# Binder mutations on a helix and strand of RsmD

The binder covers a patch of Brachyspira RsmD, a 16S rRNA methyltransferase, where a helix runs beside a β-strand. Positively charged side chains surround a hydrophobic centre, and the strand offers backbone groups for hydrogen bonding.

Target sequence: MHIISGYKKNKKIITPKRDFRPTQSKVREALFNIIEVKDKIFLDLCSGSGVIGFEALSREAKYCIFIEIDREAIKNIFTNAKNIFEDESEKYKIKRISAEDFAKRTNEKFDIIYFDPPYNSKIYNSVISLIIERNLLNENGYLIVELGYEYYKKFVENFNNIKCDIKIYGETVLIIFEKRNL

Starting binder, a helical miniprotein of 93 residues: MKEKEELKKKIVKEALEEIKEYRKDPKNPNEQADSLIVALFQAYLAQKKKLSKEEKKEFDELMKDYNSDNYDPEVFKERVDVFEEILEELLKK

Structure prediction before any mutation:
């Protein structure tokens, strides 16, 4: 897996032992065609491999926080960050904590929050509610939620009172919330 | 630039805050240990040029231990005071 664009273009990202999804590069490219990340504060919430956050940093995001609960994922994110951004460790933070606990405790605000919990997770509603209620998005910010195609209709029903954009890329769906509609 | 140096000091301050969080909840040491260890490595990378050879060795040994199959969080617990002292001295520079 490689960074697609920016000043770290083509740098290799080592992934954990998980199935590589053929649409991930397609989804990443589409996402960063929709949102502008230059000079923005980026939260990669439930980071997995960290590929979204690393892409954002390569495209000149100001700062990225990687949040992940899985120990192997944390080690892998740090290894990739060290290899790709060695002399730039001030541009990121990596923390092993649940998305819910982070959303409850953080005193920071973000321009872009990317939220990709395990598919069919029970934490979508609770974490998104915390992001909204604690006002974690800066003005003109975006909350992007990644989920599986088979789950997105039920998700949208639960949030039908909030305007959002729905982008479908095969089996992956991005739900995009703008701060002004929250 | 002074802004970049202030960001590097912020990383050290955040690692010190992780030490405080680590000490608050002994019942979940592995998750808190991982967050603290990663914060220590980030502070090491940010401030590597300001560290003595002996201080670098402490971080290098921790990185080796953390990456090994023999990593023991109880052994790490006994070393936290060493890292706290190193971080506090970094903020004085």
């Amino acid at each position: 897996m490689h960074i697609i664009s920016g000043y770290k273009k083509n740098k290799k990202i080592i992934t954990p032992k998980r199935d590589f999804r053929p649409t991930q590069s397609k989804v990443r490219e589409a996402l960063f065609n929709i949102i502008e990340v230059k000079d923005k504060i980026f939260l990669d919430l439930c980071s997995g491999s960290g590929v979204i956050g690393f892409e954002a940093l390569s495209r000149e995001a100001k700062y990225c926080i990687f949040i992940e609960i899985d120990r192997e994922a944390i080690k892998n994110i740090f290894t990739n960050a060290k290899n790709i951004f060695e002399d730039e460790s001030e541009k990121y933070k990596i923390k092993r904590i649940s998305a819910e606990d982070f959303a409850k405790r953080t005193n920071e605000k973000f321009d872009i929050i990317y939220f990709d919990p395990p598919y069919n997770s029970k934490i979508y509603n609770s974490v998104i509610s915390l992001i909204i209620e604690r006002n974690l998005l800066n003005e003109n910010g975006y909350l992007i939620v990644e989920l599986g195609y088979e789950y997105y209709k039920k998700f949208v029903e639960n949030f039908n009172n909030i305007k959002c954009d729905i982008k479908i890329y095969g089996e992956t769906v991005l739900i995009i919330f703008e701060k002004r509609n929250l | 630039m002074k802004e970049k140096e202030e960001l590097k000091k912020k990383i050290v301050k955040e690692a010190l805050e992780e030490i405080k969080e680590y000490r608050k909840d002994p019942k979940n040491p592995n998750e808190q240990a991982d967050s603290l260890i990663v914060a220590l490595f980030q502070a090491y990378l940010a401030q590597k040029k300001k560290l003595s050879k002996e201080e670098k060795k402490e971080f290098d040994e921790l990185m080796k231990d953390y990456n090994s199959d023999n990593y023991d969080p109880e052994v790490f617990k006994e070393r936290v005071d060493v890292f706290e002292e190193i971080l506090e001295e970094l903020l004085k520079k």

The binder's second helix lies across this patch, with V38 and F41 against the target's I94 and F78, and D34 paired with the target's R71 and R96. The first and third helices flank it. All structures and binding effects here are predicted by computation rather than measured in a laboratory.

Every mutation is in the binder. Each mutant is built on and compared with the reference, the best design so far.

## V38→I

What impact does V38→I have on binding strength?

Prediction: Binding strength increases. In the second helix, valine rests against the target's I94. Isoleucine keeps that contact and also reaches F78, so its extra carbon probably fills the hydrophobic centre better. Elsewhere, binder E21 gains a salt bridge to target R105, and binder E31 meets target I69. This mutant becomes the reference.

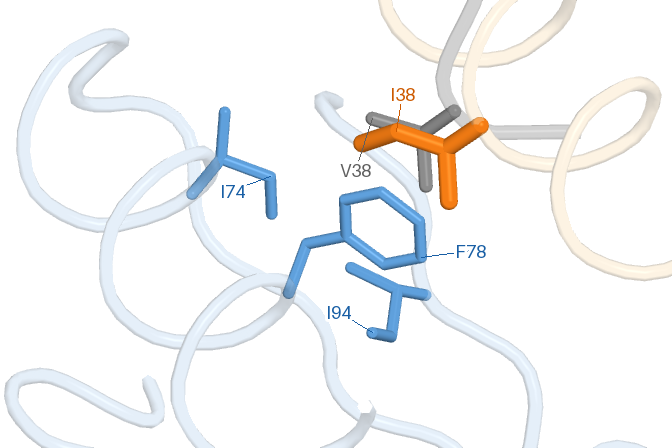
V38→I beside target I74, F78 and I94, with the old side chain gray, the new one orange and target residues blue. The close-ups each come from a single predicted structure, whose polar contacts are dashed; the discussion ignores those that don't recur across predictions.

## Q42→N

How does Q42→N affect the bound state?

Prediction: The bound state is strongly destabilised. Q42, a helical turn beyond I38, hydrogen-bonds to the target backbone at S89 and Y92 and lies against Y92. Asparagine has the same amide on a shorter arm, which may not span the gap. No reliable binding arrangement emerges, and the reference stays.

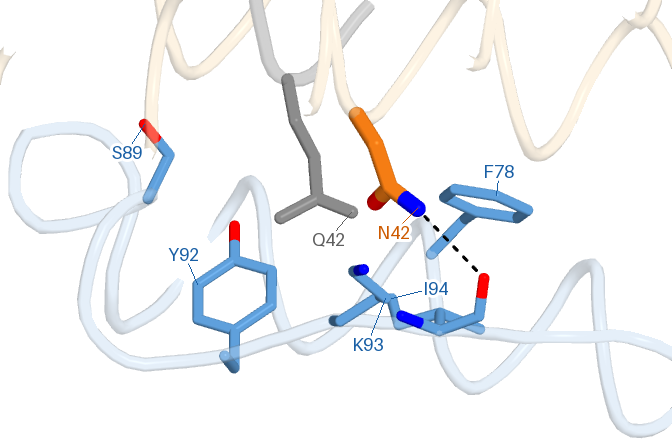
Q42→N near target F78, S89, Y92 and I94.

## D34→W/Y66→Q

Is the D34→W/Y66→Q mutant worth pursuing for binding?

Prediction: No, it binds far worse. D34 forms salt bridges with target R71 and R96, which bulky, neutral tryptophan cannot make. Y66, in the third helix, leans on target K75 and hydrogen-bonds to it through its own backbone; glutamine removes the ring. The mutant has no dependable placement, and either mutation could be responsible.

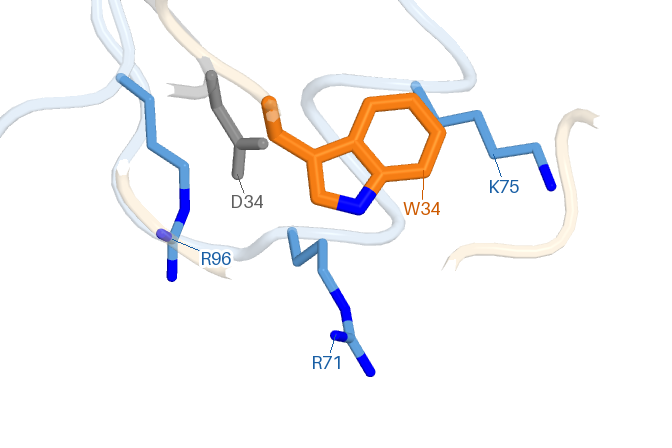
D34→W near target R71, K75 and R96.

## Q42→A/M63→V

What does Q42→A/M63→V do to binding strength?

Prediction: Binding strength falls sharply, and the binder's position becomes uncertain. Alanine removes the amide at 42 and probably leaves a gap beside target Y92. M63, in the third helix, only grazes target F78, making 42 the likelier cause, though the mutations are not separated.

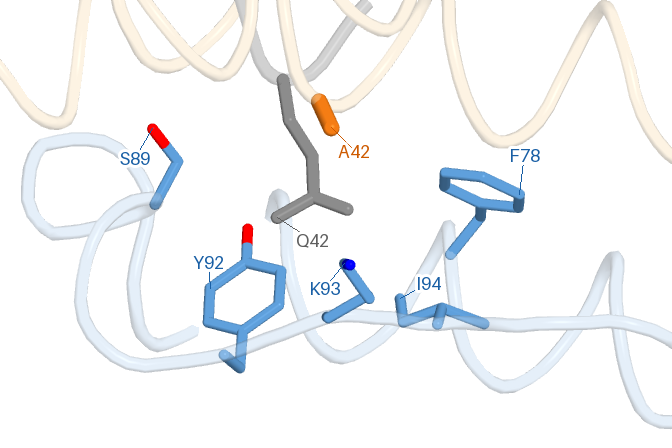
Q42→A near target F78, S89, Y92 and I94.

## Q42→R/A46→Q

How would you characterise the effect of Q42→R/A46→Q on the bound state?

Prediction: It is greatly destabilised, with no convincing complex. Arginine has ample reach, but brings positive charge near the target's hydrophobic centre and its lysines. Binder A46 just brushes target S89, where a larger glutamine may crowd the interface. Either could contribute.

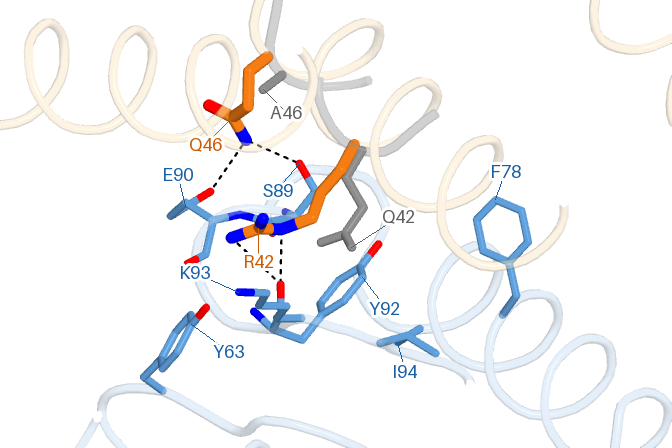
Q42→R/A46→Q near target F78, S89, E90, Y92 and K93.

## I11→L/D34→V

Does I11→L/D34→V merit pursuing for binding?

Prediction: No, binding is much weaker, and no trustworthy arrangement is found. I11, in the first helix, sits against target E90, and leucine alters its shape but not its size. Valine at 34 removes the charge that pairs with the target's arginines, plausibly the greater loss.

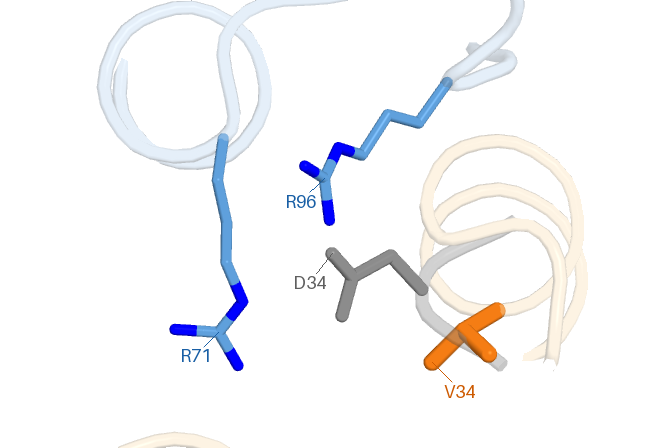
D34→V, overlaid on the reference's pose, beside target R71 and R96.

## D34→T/F41→M

How does binding strength respond to D34→T/F41→M?

Prediction: It decreases greatly. Threonine is polar but cannot replace aspartate's salt bridges, while methionine exchanges the ring resting on target F78 for a flexible chain. The binder has no clear placement, so neither loss can be singled out.

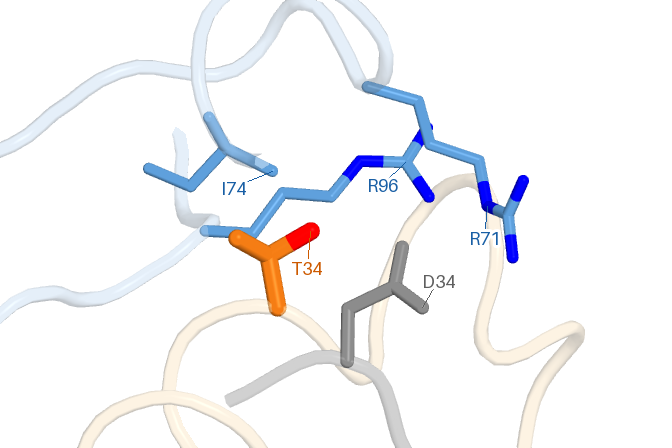
D34→T, overlaid on the reference's pose, near target R71, I74 and R96.

## M63→V/Y66→H

What happens to the bound state with M63→V/Y66→H?

Prediction: It is destabilised. The light touch on target F78 and the contacts with K75 disappear, as neither smaller residue engages the target steadily. Binder F41 picks up target K82, but L45 loses it, and the E21 salt bridge breaks. The third helix seems to need more bulk on this face.

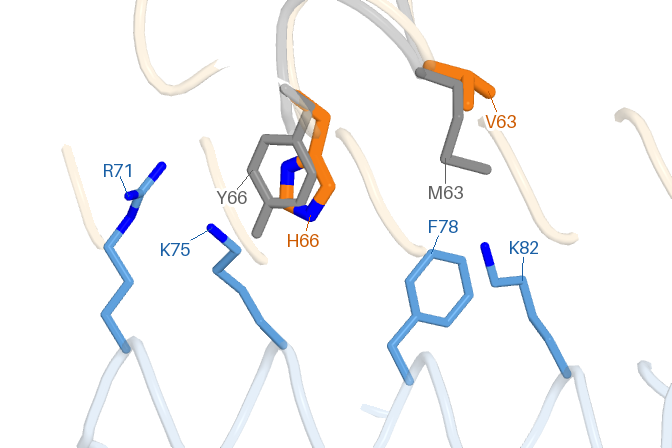
M63→V/Y66→H near target R71, K75, F78 and K82.

## K27→E/Y66→H

Is K27→E/Y66→H a useful direction for binding?

Prediction: No, it binds worse. Loop position 27 makes no lasting target contact with either charge. H66 still lies against target K75 but lacks the backbone hydrogen bond. Binder D69 gains a salt bridge to K75, while E21 loses its own to R105. Histidine is the suspect, being shared with the previous mutant, although it is never tested alone.

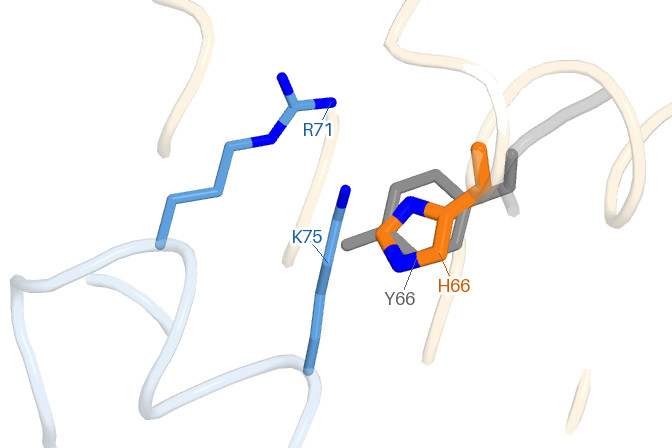
Y66→H beside target R71 and K75.

## A46→G/Y66→K

What is the impact of A46→G/Y66→K on binding strength?

Prediction: Binding strength drops steeply. Glycine skims target S89 as alanine does, but may loosen the second helix. K66 scarcely reaches target K75, whose like charge may repel it. Binder E21 and L45 also lose their contacts with target R105 and K82, respectively.

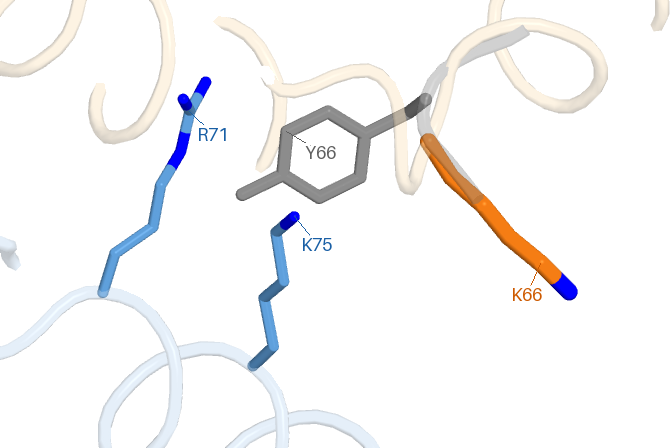
Y66→K beside target R71 and K75.

## L7→A/Q42→P

How does the bound state fare with L7→A/Q42→P?

Prediction: It is severely destabilised, leaving no credible placement. Alanine trims a first-helix side chain that rests on target E90. Proline removes glutamine's amide and probably distorts the second helix in the middle of the interface.

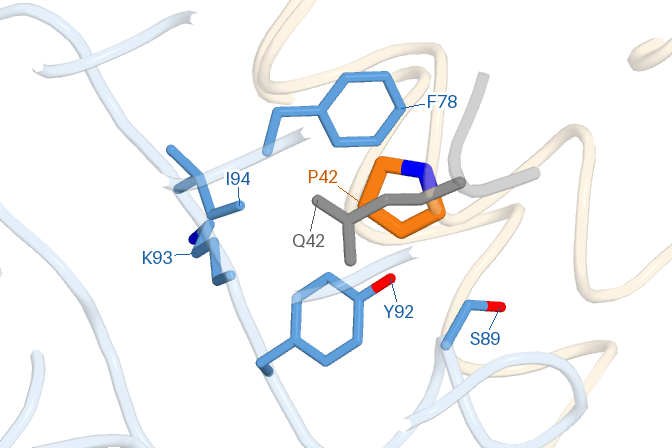
Q42→P, overlaid on the reference's pose, near target F78, S89, Y92 and I94.

## E21→D

Is the E21→D mutant worth pursuing for binding?

Prediction: No, it binds worse. Glutamate reaches from the first helix to form a salt bridge with target R105. Aspartate keeps the charge but loses that pairing and only grazes target K95, apparently because it is too short. The V38→I design remains the reference.

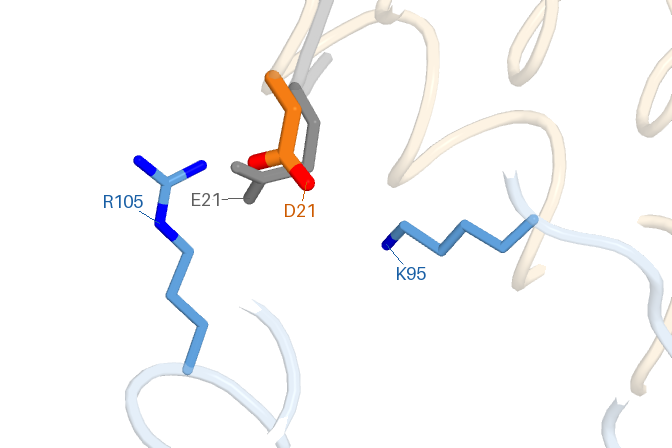
E21→D near target K95 and R105.

## N30→Q/F41→Y

What effect does N30→Q/F41→Y have on binding strength?

Prediction: Binding strength increases. Early in the second helix, N30 brushes target R96, and Q30 lightly touches R71 as well. Y41 keeps the aromatic contact with target F78 and adds K82, its hydroxyl perhaps suiting this polar rim. Binder K4 gains a salt bridge to target E90, and binder N67 a backbone hydrogen bond to K75. The E21 salt bridge is lost, so it is evidently dispensable. Neither mutation can be credited alone, and both enter the reference.

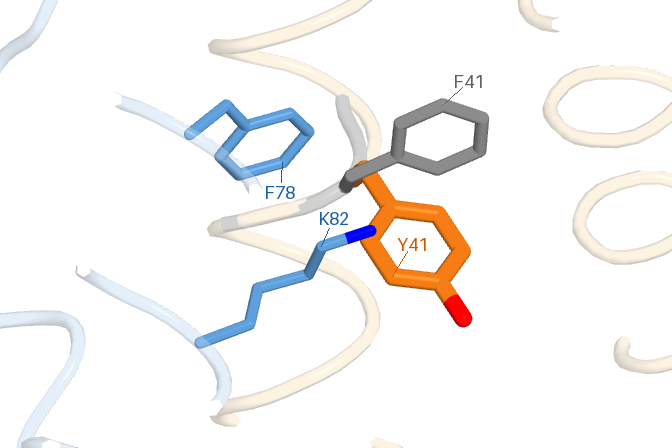
F41→Y beside target F78 and K82.

## Q42→F/L45→A

How would you describe the impact of Q42→F/L45→A on the bound state?

Prediction: The bound state is stabilised. F42 gives up glutamine's hydrogen bonds but nestles among target F78, K82, E86, S89 and Y92. L45 lies against K82 and S89 in the reference, whereas the smaller A45 meets E86 and may make room for the ring. Binder Y41 now contacts and hydrogen-bonds to E86, and I11 reaches S89.

Filling this pocket can apparently replace the hydrogen bonds, whereas the earlier substitutes at 42 are probably too short, charged or disruptive to the helix. The mutations are tested only as a pair, and both are carried forward.

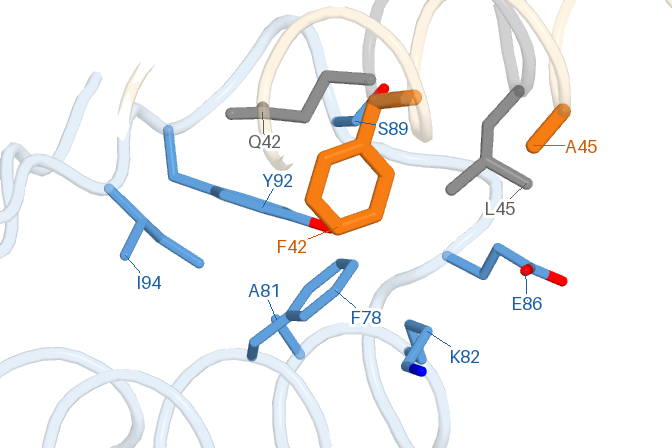
Q42→F/L45→A among target F78, K82, E86, S89 and Y92.

## D34→V/M63→L

Is D34→V/M63→L worth taking further for binding?

Prediction: No, it binds far worse. V34 still touches target R96 but loses R71 and the salt bridges. M63 now rests on target F78, and leucine preserves that contact, which points to 34 as the likelier cause. Binder K27 also approaches the like charge of target R105. A new salt bridge from binder D60 to target K82 and a hydrogen bond from binder N67 to the R71 backbone do not compensate.

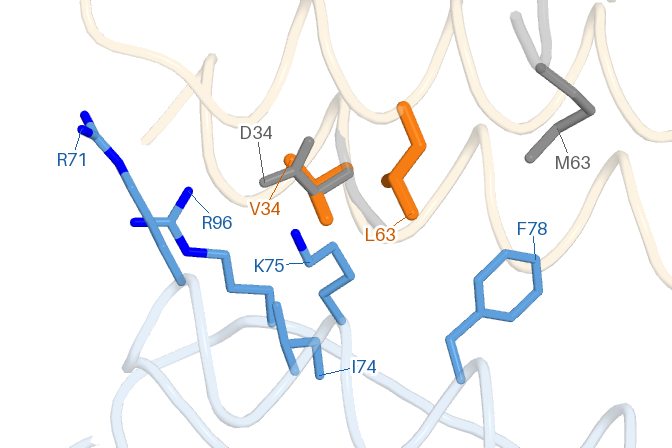
D34→V/M63→L near target R71, K75, F78 and R96.

## What this target wants from a binder

The best design carries N30→Q/V38→I/F41→Y/Q42→F/L45→A and is predicted to bind far better than the start, with a confidently modelled interface.

Final sequence: MKEKEELKKKIVKEALEEIKEYRKDPKNPQEQADSLIIALYFAYAAQKKKLSKEEKKEFDELMKDYNSDNYDPEVFKERVDVFEEILEELLKK

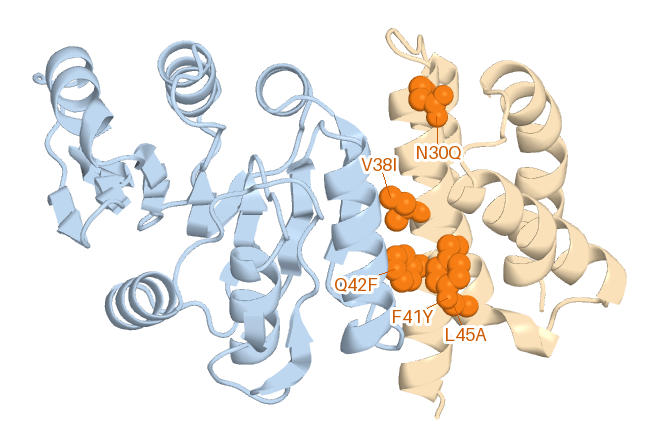
The whole final complex, with the target pale blue, the binder pale orange and side chains that differ from the start as orange spheres.

The predictions favor a well-filled hydrophobic centre built on the binder's second helix: isoleucine at 38 against target F78 and I94, tyrosine at 41 reaching F78, K82 and E86, and phenylalanine at 42 paired with a small alanine at 45.

Around that centre, they favor aspartate at 34 between target R71 and R96, and tyrosine at 66 against K75 and F78, though both positions are only mutated alongside others. Further support comes from binder S35 bonding to the R96 backbone, L7 and I11 resting on E90, and the acidic E18 and D69 pairing with the target's positive rim.

The predictions argue against removing the charge at 34, replacing the tyrosine at 66 with histidine, glutamine or lysine, shortening E21, or placing a short, positively charged or helix-breaking residue at 42.